User: What surface of the DUF7668 domain-containing protein from Gammaproteobacteria does this 90-residue minibinder cover?

Target: MSQNIVAVEDEHASHPIATDWRPMLAEVVERFVKGDFNLSNPVSGVLPVETDVARHNKDYVTSYGQPLASLSNEVWNSSCAQWMGTHWDIIIDLCTATDGISDLVLTGKVVNINGKAMFTVGLIYVP

Starting binder: QDESLEEAYEEFVREMRKFQDAMEEELESIDFDDPEAFEELKEKYEEMIREFREEIKQSDDEIKRLLRVNLLKFRMKFDFYFELLEEKRQ

The predicted pose of the binder on its target:
């Protein structure tokens, strides 16, 4: 049975990423798998990617030397959201074709705007 | 049991914070004109970050989630300071 994880406003601990957010986050990663770090075609619930962020992410993944792959379901076991008082900081484990779940993460932020979760793409890197 | 997990988490966070504070203190005293000192310091703290990452990877999923935000913040601060210092050396 799958669990329905809801967003938690807990400043003291990180929690699993809300189930309702996972389709939009996975779609963002699918775009990166195809080489579209700018999200040239918008993703619902996702704000436009800053130019310098897109450039960093493309260059970083290229330097890492393994192509990104679609997220496996297992990434959600260790990926996390941390409430910061006004938004959640997000860490998503990324997969590569070579390693499956890799040392790479995608960072970003989720803000509730009028009852709708909106994601801002952050940096990809190895923490 | 939950108390034991919380204690382990808090101790790990204290260890990371100690290394972050030490890094900041050493960066305040570094000789910008000594490239060996700069590279040795960078490598020292890069290795410490790697050790924390590996320890977190071996933890169960709950501990891993709890600690990853702290590691990310430490890594971002490391990157910020070392990028700034490299710009000043130019």
């Amino acid at each position: 049975m799958s669990q329905n994880i809801v967003a938690v406003e807990d400043e003291h601990a990180s929690h699993p990423i809300a189930t309702d957010w996972r389709p939009m986050l996975a779609e963002v990663v699918e775009r990166f798998v195809k080489g579209d770090f700018n999200l040239s075609n918008p993703v619902s619930g996702v704000l436009p990617v800053e130019t310098d962020v897109a450039r960093h992410n493309k260059d970083y993944v290229t330097s890492y030397g393994q192509p990104l792959a679609s997220l496996s379901n297992e990434v959600w076991n260790s990926s996390c959201a941390q409430w910061m008082g006004t938004h959640w900081d997000i860490i998503i484990d990324l997969c590569t074709a070579t390693d499956g779940i890799s040392d790479l993460v995608l960072t970003g932020k989720v803000v509730n705007i009028n009852g709708k979760a909106m994601f801002t793409v952050g940096l990809i890197y190895v923490p | 049991q939950d108390e034991s997990l919380e204690e382990a988490y808090e101790e790990f966070v204290r260890e990371m914070r100690k290394f972050q504070d030490a890094m900041e203190e050493e960066l305040e005293s570094i000789d910008f004109d000594d490239p060996e000192a700069f590279e040795e310091l960078k490598e020292k703290y890069e290795e410490m970050i790697r050790e924390f990452r590996e320890e977190i990877k071996q933890s169960d999923d709950e501990i891993k989630r709890l600690l990853r935000v702290n590691l990310l913040k430490f890594r971002m601060k490391f990157d910020f300071y070392f990028e700034l210092l490299e710009e000043k050396r130019q």

Reply: The site spans target loops around S14, S102 and P127, helical N77 and S78, and strands carrying C80, I91, D93 and Y125. The starting binder has no reliable placement on the target. All structures and binding outcomes here are computed, not measured. Each round mutates the parent, the best binder so far.

User: Does L66S with R75Q bind less or more avidly than the parent?

Reply: Less avidly, by prediction. Both mutations put smaller polar side chains on binder helix 3. Neither design docks convincingly, so contacts cannot explain the drop.

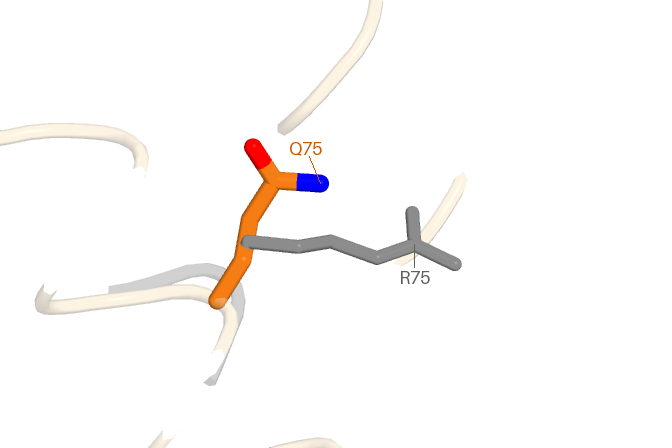
R75Q, with the old binder overlaid on the new pose, in the close-up colours of gray (old side chain), orange (new) and blue (target residues, none near enough here). In every panel, a dashed line is a polar contact in that particular model; only those that persist from model to model count as bonds in the text.

User: Can I order L66F with R68D without worrying about losing binding?

Reply: No, predicted binding drops. Helix 3 gains an aromatic ring and reverses a charge, but still has no dependable placement.

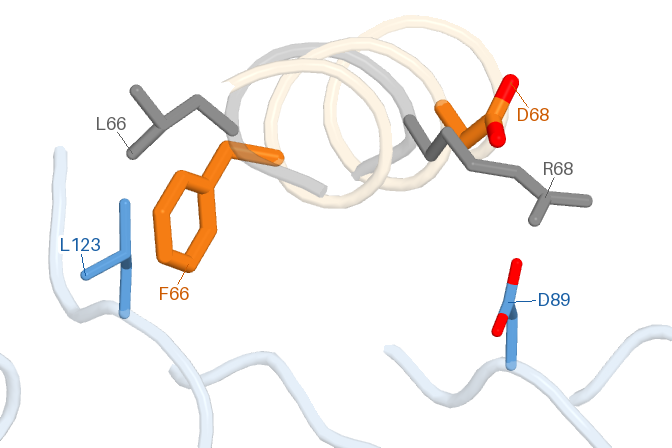
R68D and L66F with target D89 and L123, the old binder overlaid on the new pose.

User: Tag V69A with L72E: better, worse or tie.

Reply: Worse, as modelled. Helix 3 loses hydrophobic bulk and gains an acid, with no trustworthy interface to interpret.

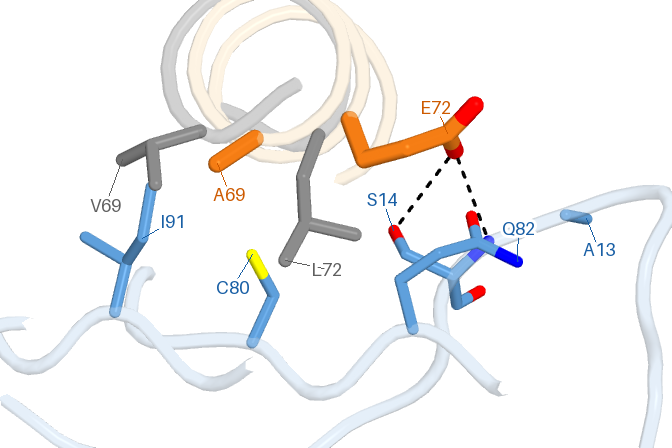
L72E and V69A with target S14, C80 and I91, the old binder overlaid on the new pose.

User: Is L66F with R68V a weaker or stronger binder?

Reply: Weaker, computationally. Pairing the phenylalanine with a hydrophobic residue at 68 also leaves the docking uncertain.

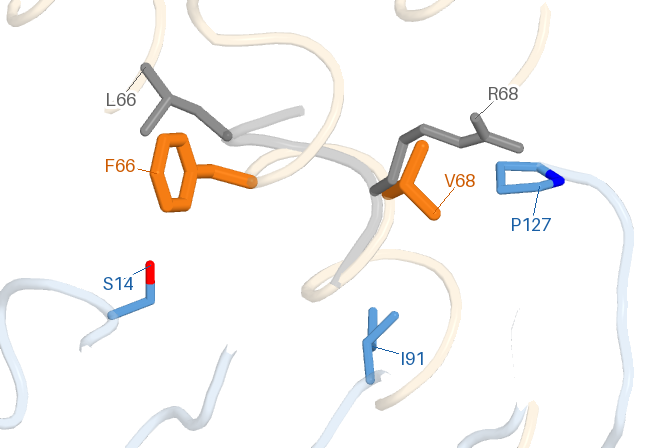
R68V and L66F with target S14, I91 and P127, the old binder overlaid on the new pose.

User: Is L66Q with L72V safe to order?

Reply: Yes, binding is expected to improve, and this becomes the parent. A credible pose appears. On helix 3, Q66 rests against target A13 and S14 and hydrogen-bonds to the S14 backbone, while V72 meets target I91 and P127. A polar amide plausibly suits the exposed loop, and a compact valine the hydrophobic patch, though their contributions cannot be separated.

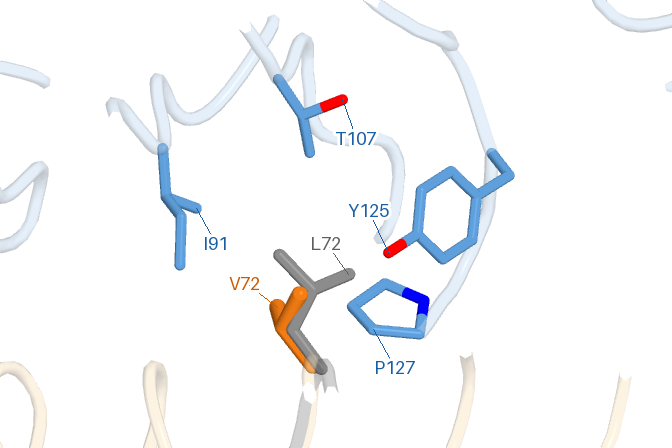
L72V with target I91, T107, Y125 and P127.

User: How would you tag R53Y with R65D?

Reply: Far worse in prediction, with the pose no longer reliable. In the parent, R53 on helix 2 forms a salt bridge with target D103, touches V126 and hydrogen-bonds to the P127 backbone. R65 on helix 3 lies across target P16, S78, S79 and C80, hydrogen-bonds to the N77 backbone, and bonds to S14 through its own backbone. Neither replacement offers arginine's long, positively charged reach.

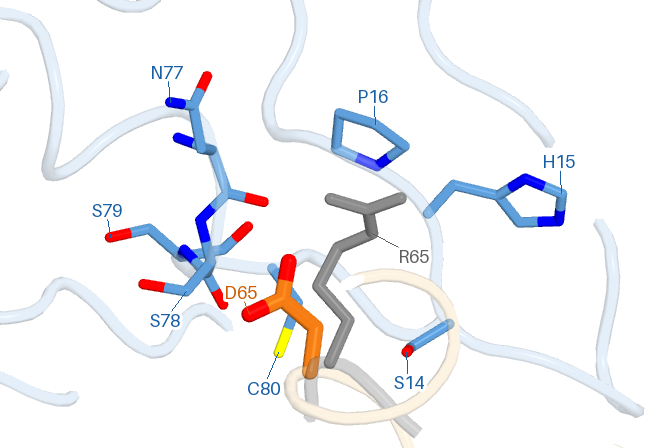
R65D with target S14, P16 and N77 to C80, the variant overlaid on the parent's pose.

User: Does E54Q with D61E bind less or more avidly?

Reply: Less avidly, the prediction says, and placement becomes uncertain. E54 on helix 2 sits near target D103, a like charge, so neutralizing it might seem helpful. D61 on helix 3 touches target N77, where a longer acid may fit poorly. The contacts do not settle the cause.

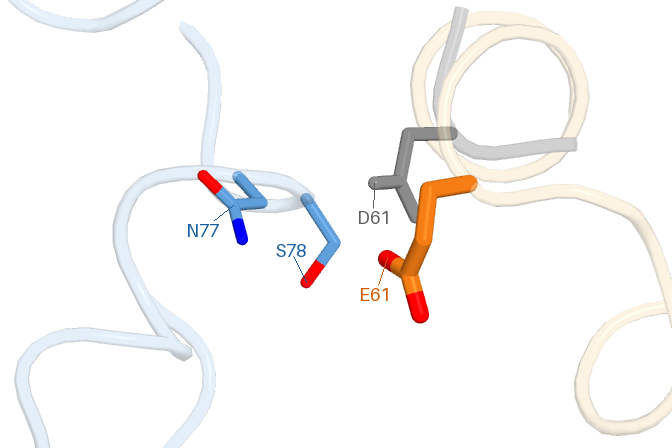
D61E with target N77 and S78.

User: Can I order Q66D with V72M without losing binding?

Reply: No, expect a large drop and no dependable pose. Aspartate lacks the amide donor that Q66 can offer the target S14 backbone, and methionine may be too long for valine's place against target I91 and P127.

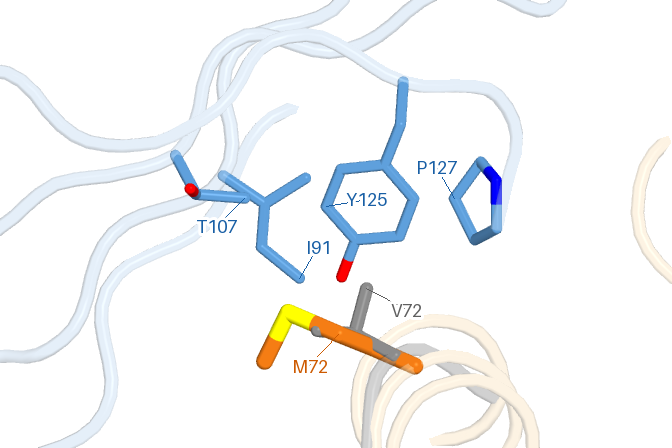
V72M with target I91, T107, Y125 and P127.

User: Better, worse or tie for I49F with R68I?

Reply: Much worse, as computed, with no convincing docking. I49 on helix 2 only grazes target P127, whereas R68 lies against target I91 and forms a salt bridge with D93. Isoleucine cannot pair with that acid, a likely cost, though the bulkier F49 may also matter.

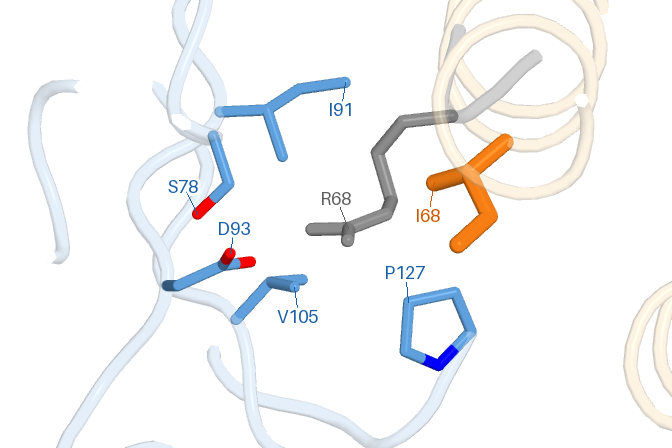
R68I with target S78, I91 and D93.

User: Does K64D with R65S weaken or strengthen binding?

Reply: It sharply weakens predicted binding, and the pose becomes unreliable. K64 on helix 3 touches only target S78, while R65 spans the S14 loop and N77 to C80. Serine cannot cover that distance, making it the likelier culprit.

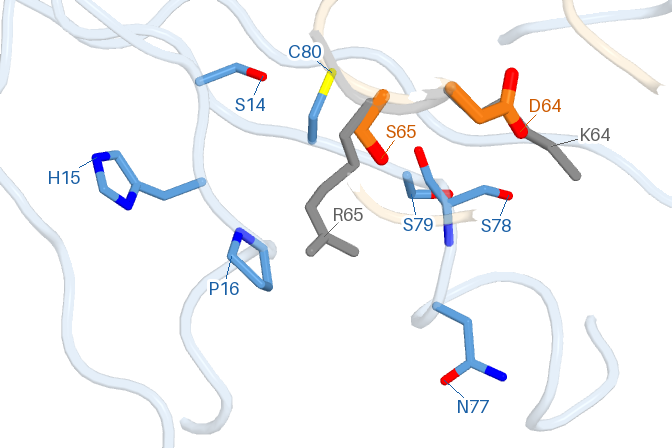
R65S and K64D with target S14, P16 and N77 to C80, the variant overlaid on the parent's pose.

User: Could I safely order K57Y with V72W?

Reply: No, modelled binding falls steeply, leaving no credible placement. Tyrosine cannot keep the salt bridge from K57, on helix 2, to target D103. Tryptophan may crowd target I91 and P127, as suspected for methionine.

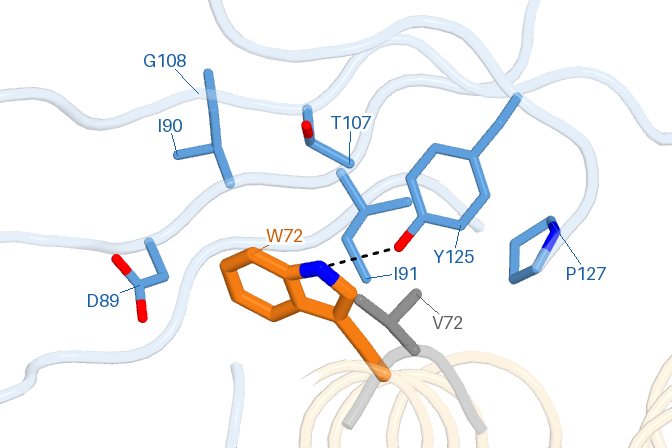
V72W with target I91, T107, Y125 and P127.

User: What tag does R53S with R65T get?

Reply: Far worse by prediction, without a settled pose. These small hydroxyl side chains are neutral and probably too short to replace the arginines at target D103 and N77.

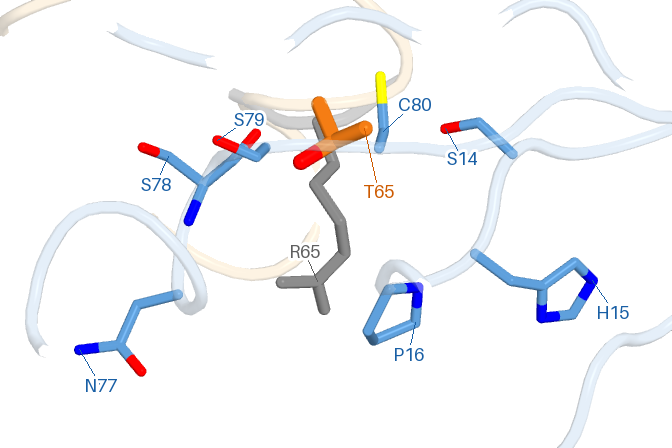
R65T with target S14, P16 and N77 to C80, the variant overlaid on the parent's pose.

User: Is R65E with R68F less or more avid?

Reply: Much less avid, as modelled, and the docking is doubtful. Glutamate cannot donate R65's hydrogen bond to the target N77 backbone, and phenylalanine cannot form R68's salt bridge to target D93.

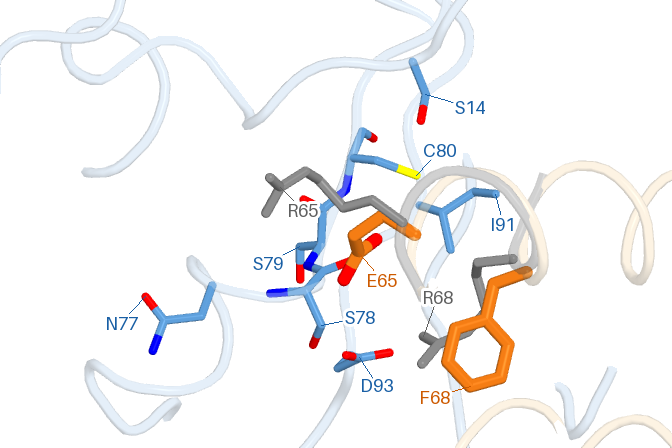
R65E and R68F with target N77, C80, I91 and D93, the variant overlaid on the parent's pose.

User: Can I order R68K with M76E without worry?

Reply: Yes, predicted binding improves greatly, making this the parent. Like arginine, K68 lies against target I91 and pairs with D93, supplying both a hydrocarbon stem and a positive tip. E76, also on helix 3, just brushes target Y125, as methionine does. These unchanged contacts do not explain the gain or show which mutation provides it.

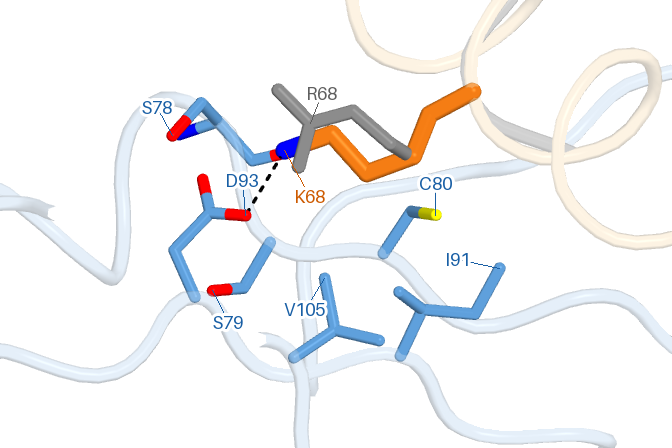
R68K with target C80, I91 and D93.

User: Tag K57I with K64L.

Reply: Far worse, computationally. I57 loses lysine's salt bridge to target D103 and makes no lasting contact, while L64 still touches target S78. Elsewhere, binder R65 gains target H15 and binder E54 no longer sits near D103. Hydrophobic side chains probably suit this polar edge poorly.

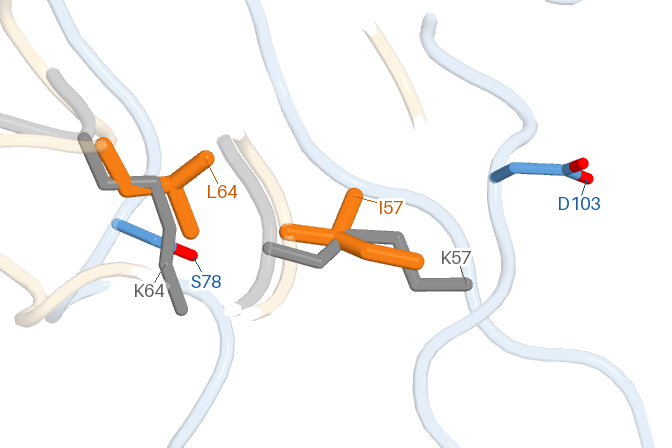
K64L and K57I with target S78 and D103.

User: Does K57V with D61H bind less or more avidly?

Reply: Less avidly, by prediction. V57 also gives up target D103, while H61 keeps aspartate's contact with target N77. Binder R65 and E54 change as in the previous round. The shared loss of lysine suggests that position 57 needs a long polar side chain.

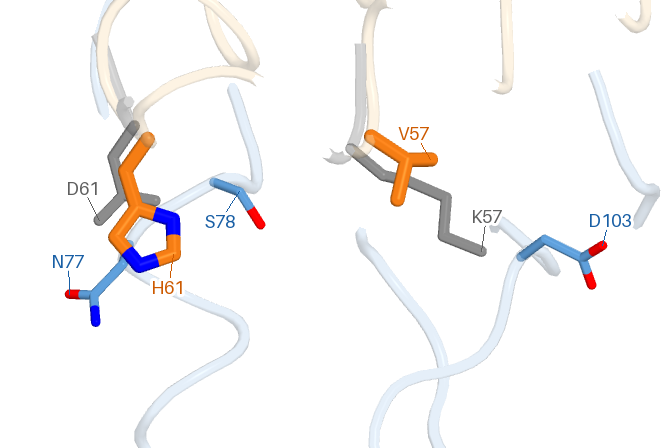
D61H and K57V with target N77, S78 and D103.

User: Can I order A8I with K64D without losing binding?

Reply: Yes, binding is predicted to improve, and both mutations carry forward. Position 8, on helix 1, has no steady target contact before or after. D64 still touches target S78 but sits near the like-charged D93. Binder K57 trades its D103 salt bridge for a hydrogen bond to the target S102 backbone, so that bridge appears dispensable. Binder R53 gains contact with target P127 and R65 with H15, while Q66 leaves A13 and E54 leaves D103.

This rearrangement may explain the gain, but neither mutation is isolated. K64D's success here does point toward R65S as the problem in their earlier pairing.

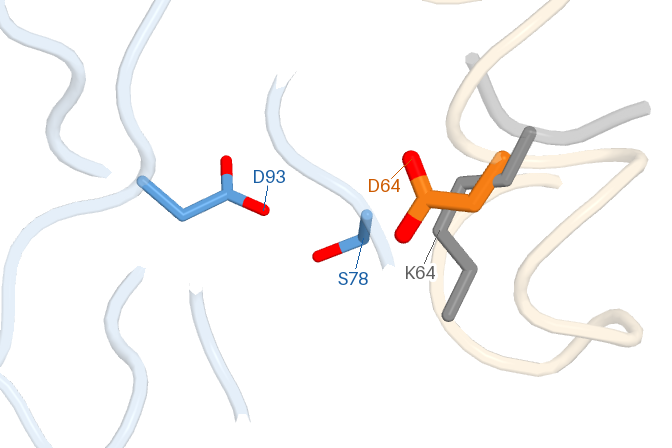
K64D with target S78 and D93.

User: Which design is best overall?

Reply: This latest one, carrying A8I, K64D, L66Q, R68K, L72V and M76E. It has a confidently modelled interface and far better predicted binding than the start.

Final binder: QDESLEEIYEEFVREMRKFQDAMEEELESIDFDDPEAFEELKEKYEEMIREFREEIKQSDDEIDRQLKVNLVKFREKFDFYFELLEEKRQ

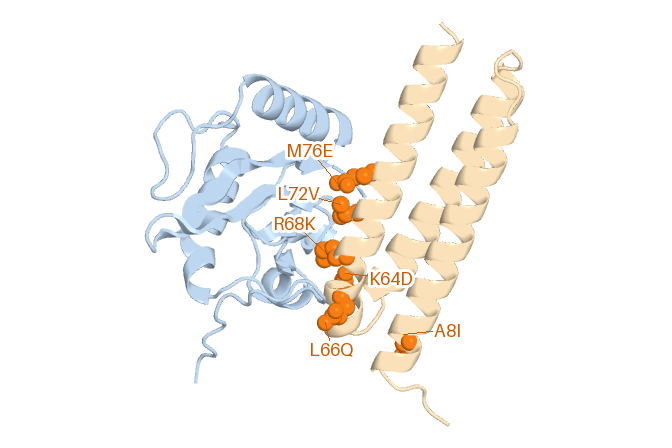
The final complex, with the target pale blue, the binder pale orange and side chains that differ from the start as orange spheres.

User: What does this target want from a binder?

Reply: The predictions favor long, positively charged side chains around a small hydrophobic contact. On binder helix 3, that means arginine at 65 spanning the target's S14 loop and N77 to C80, lysine at 68 against target I91 and D93, and compact valine at 72 against I91 and P127. Binder L71 and R75 also cover target P127, R75 reaches Y125, and D61 and D64 meet N77 and S78. On helix 2, the predictions favor R53 at target D103 and P127, and K57 at the S102 backbone.

They argue against replacing R53 or R65, removing the positive charge at 68, putting hydrophobic residues at 57, or enlarging 72. Because mutations come in pairs, each of these preferences remains an inference.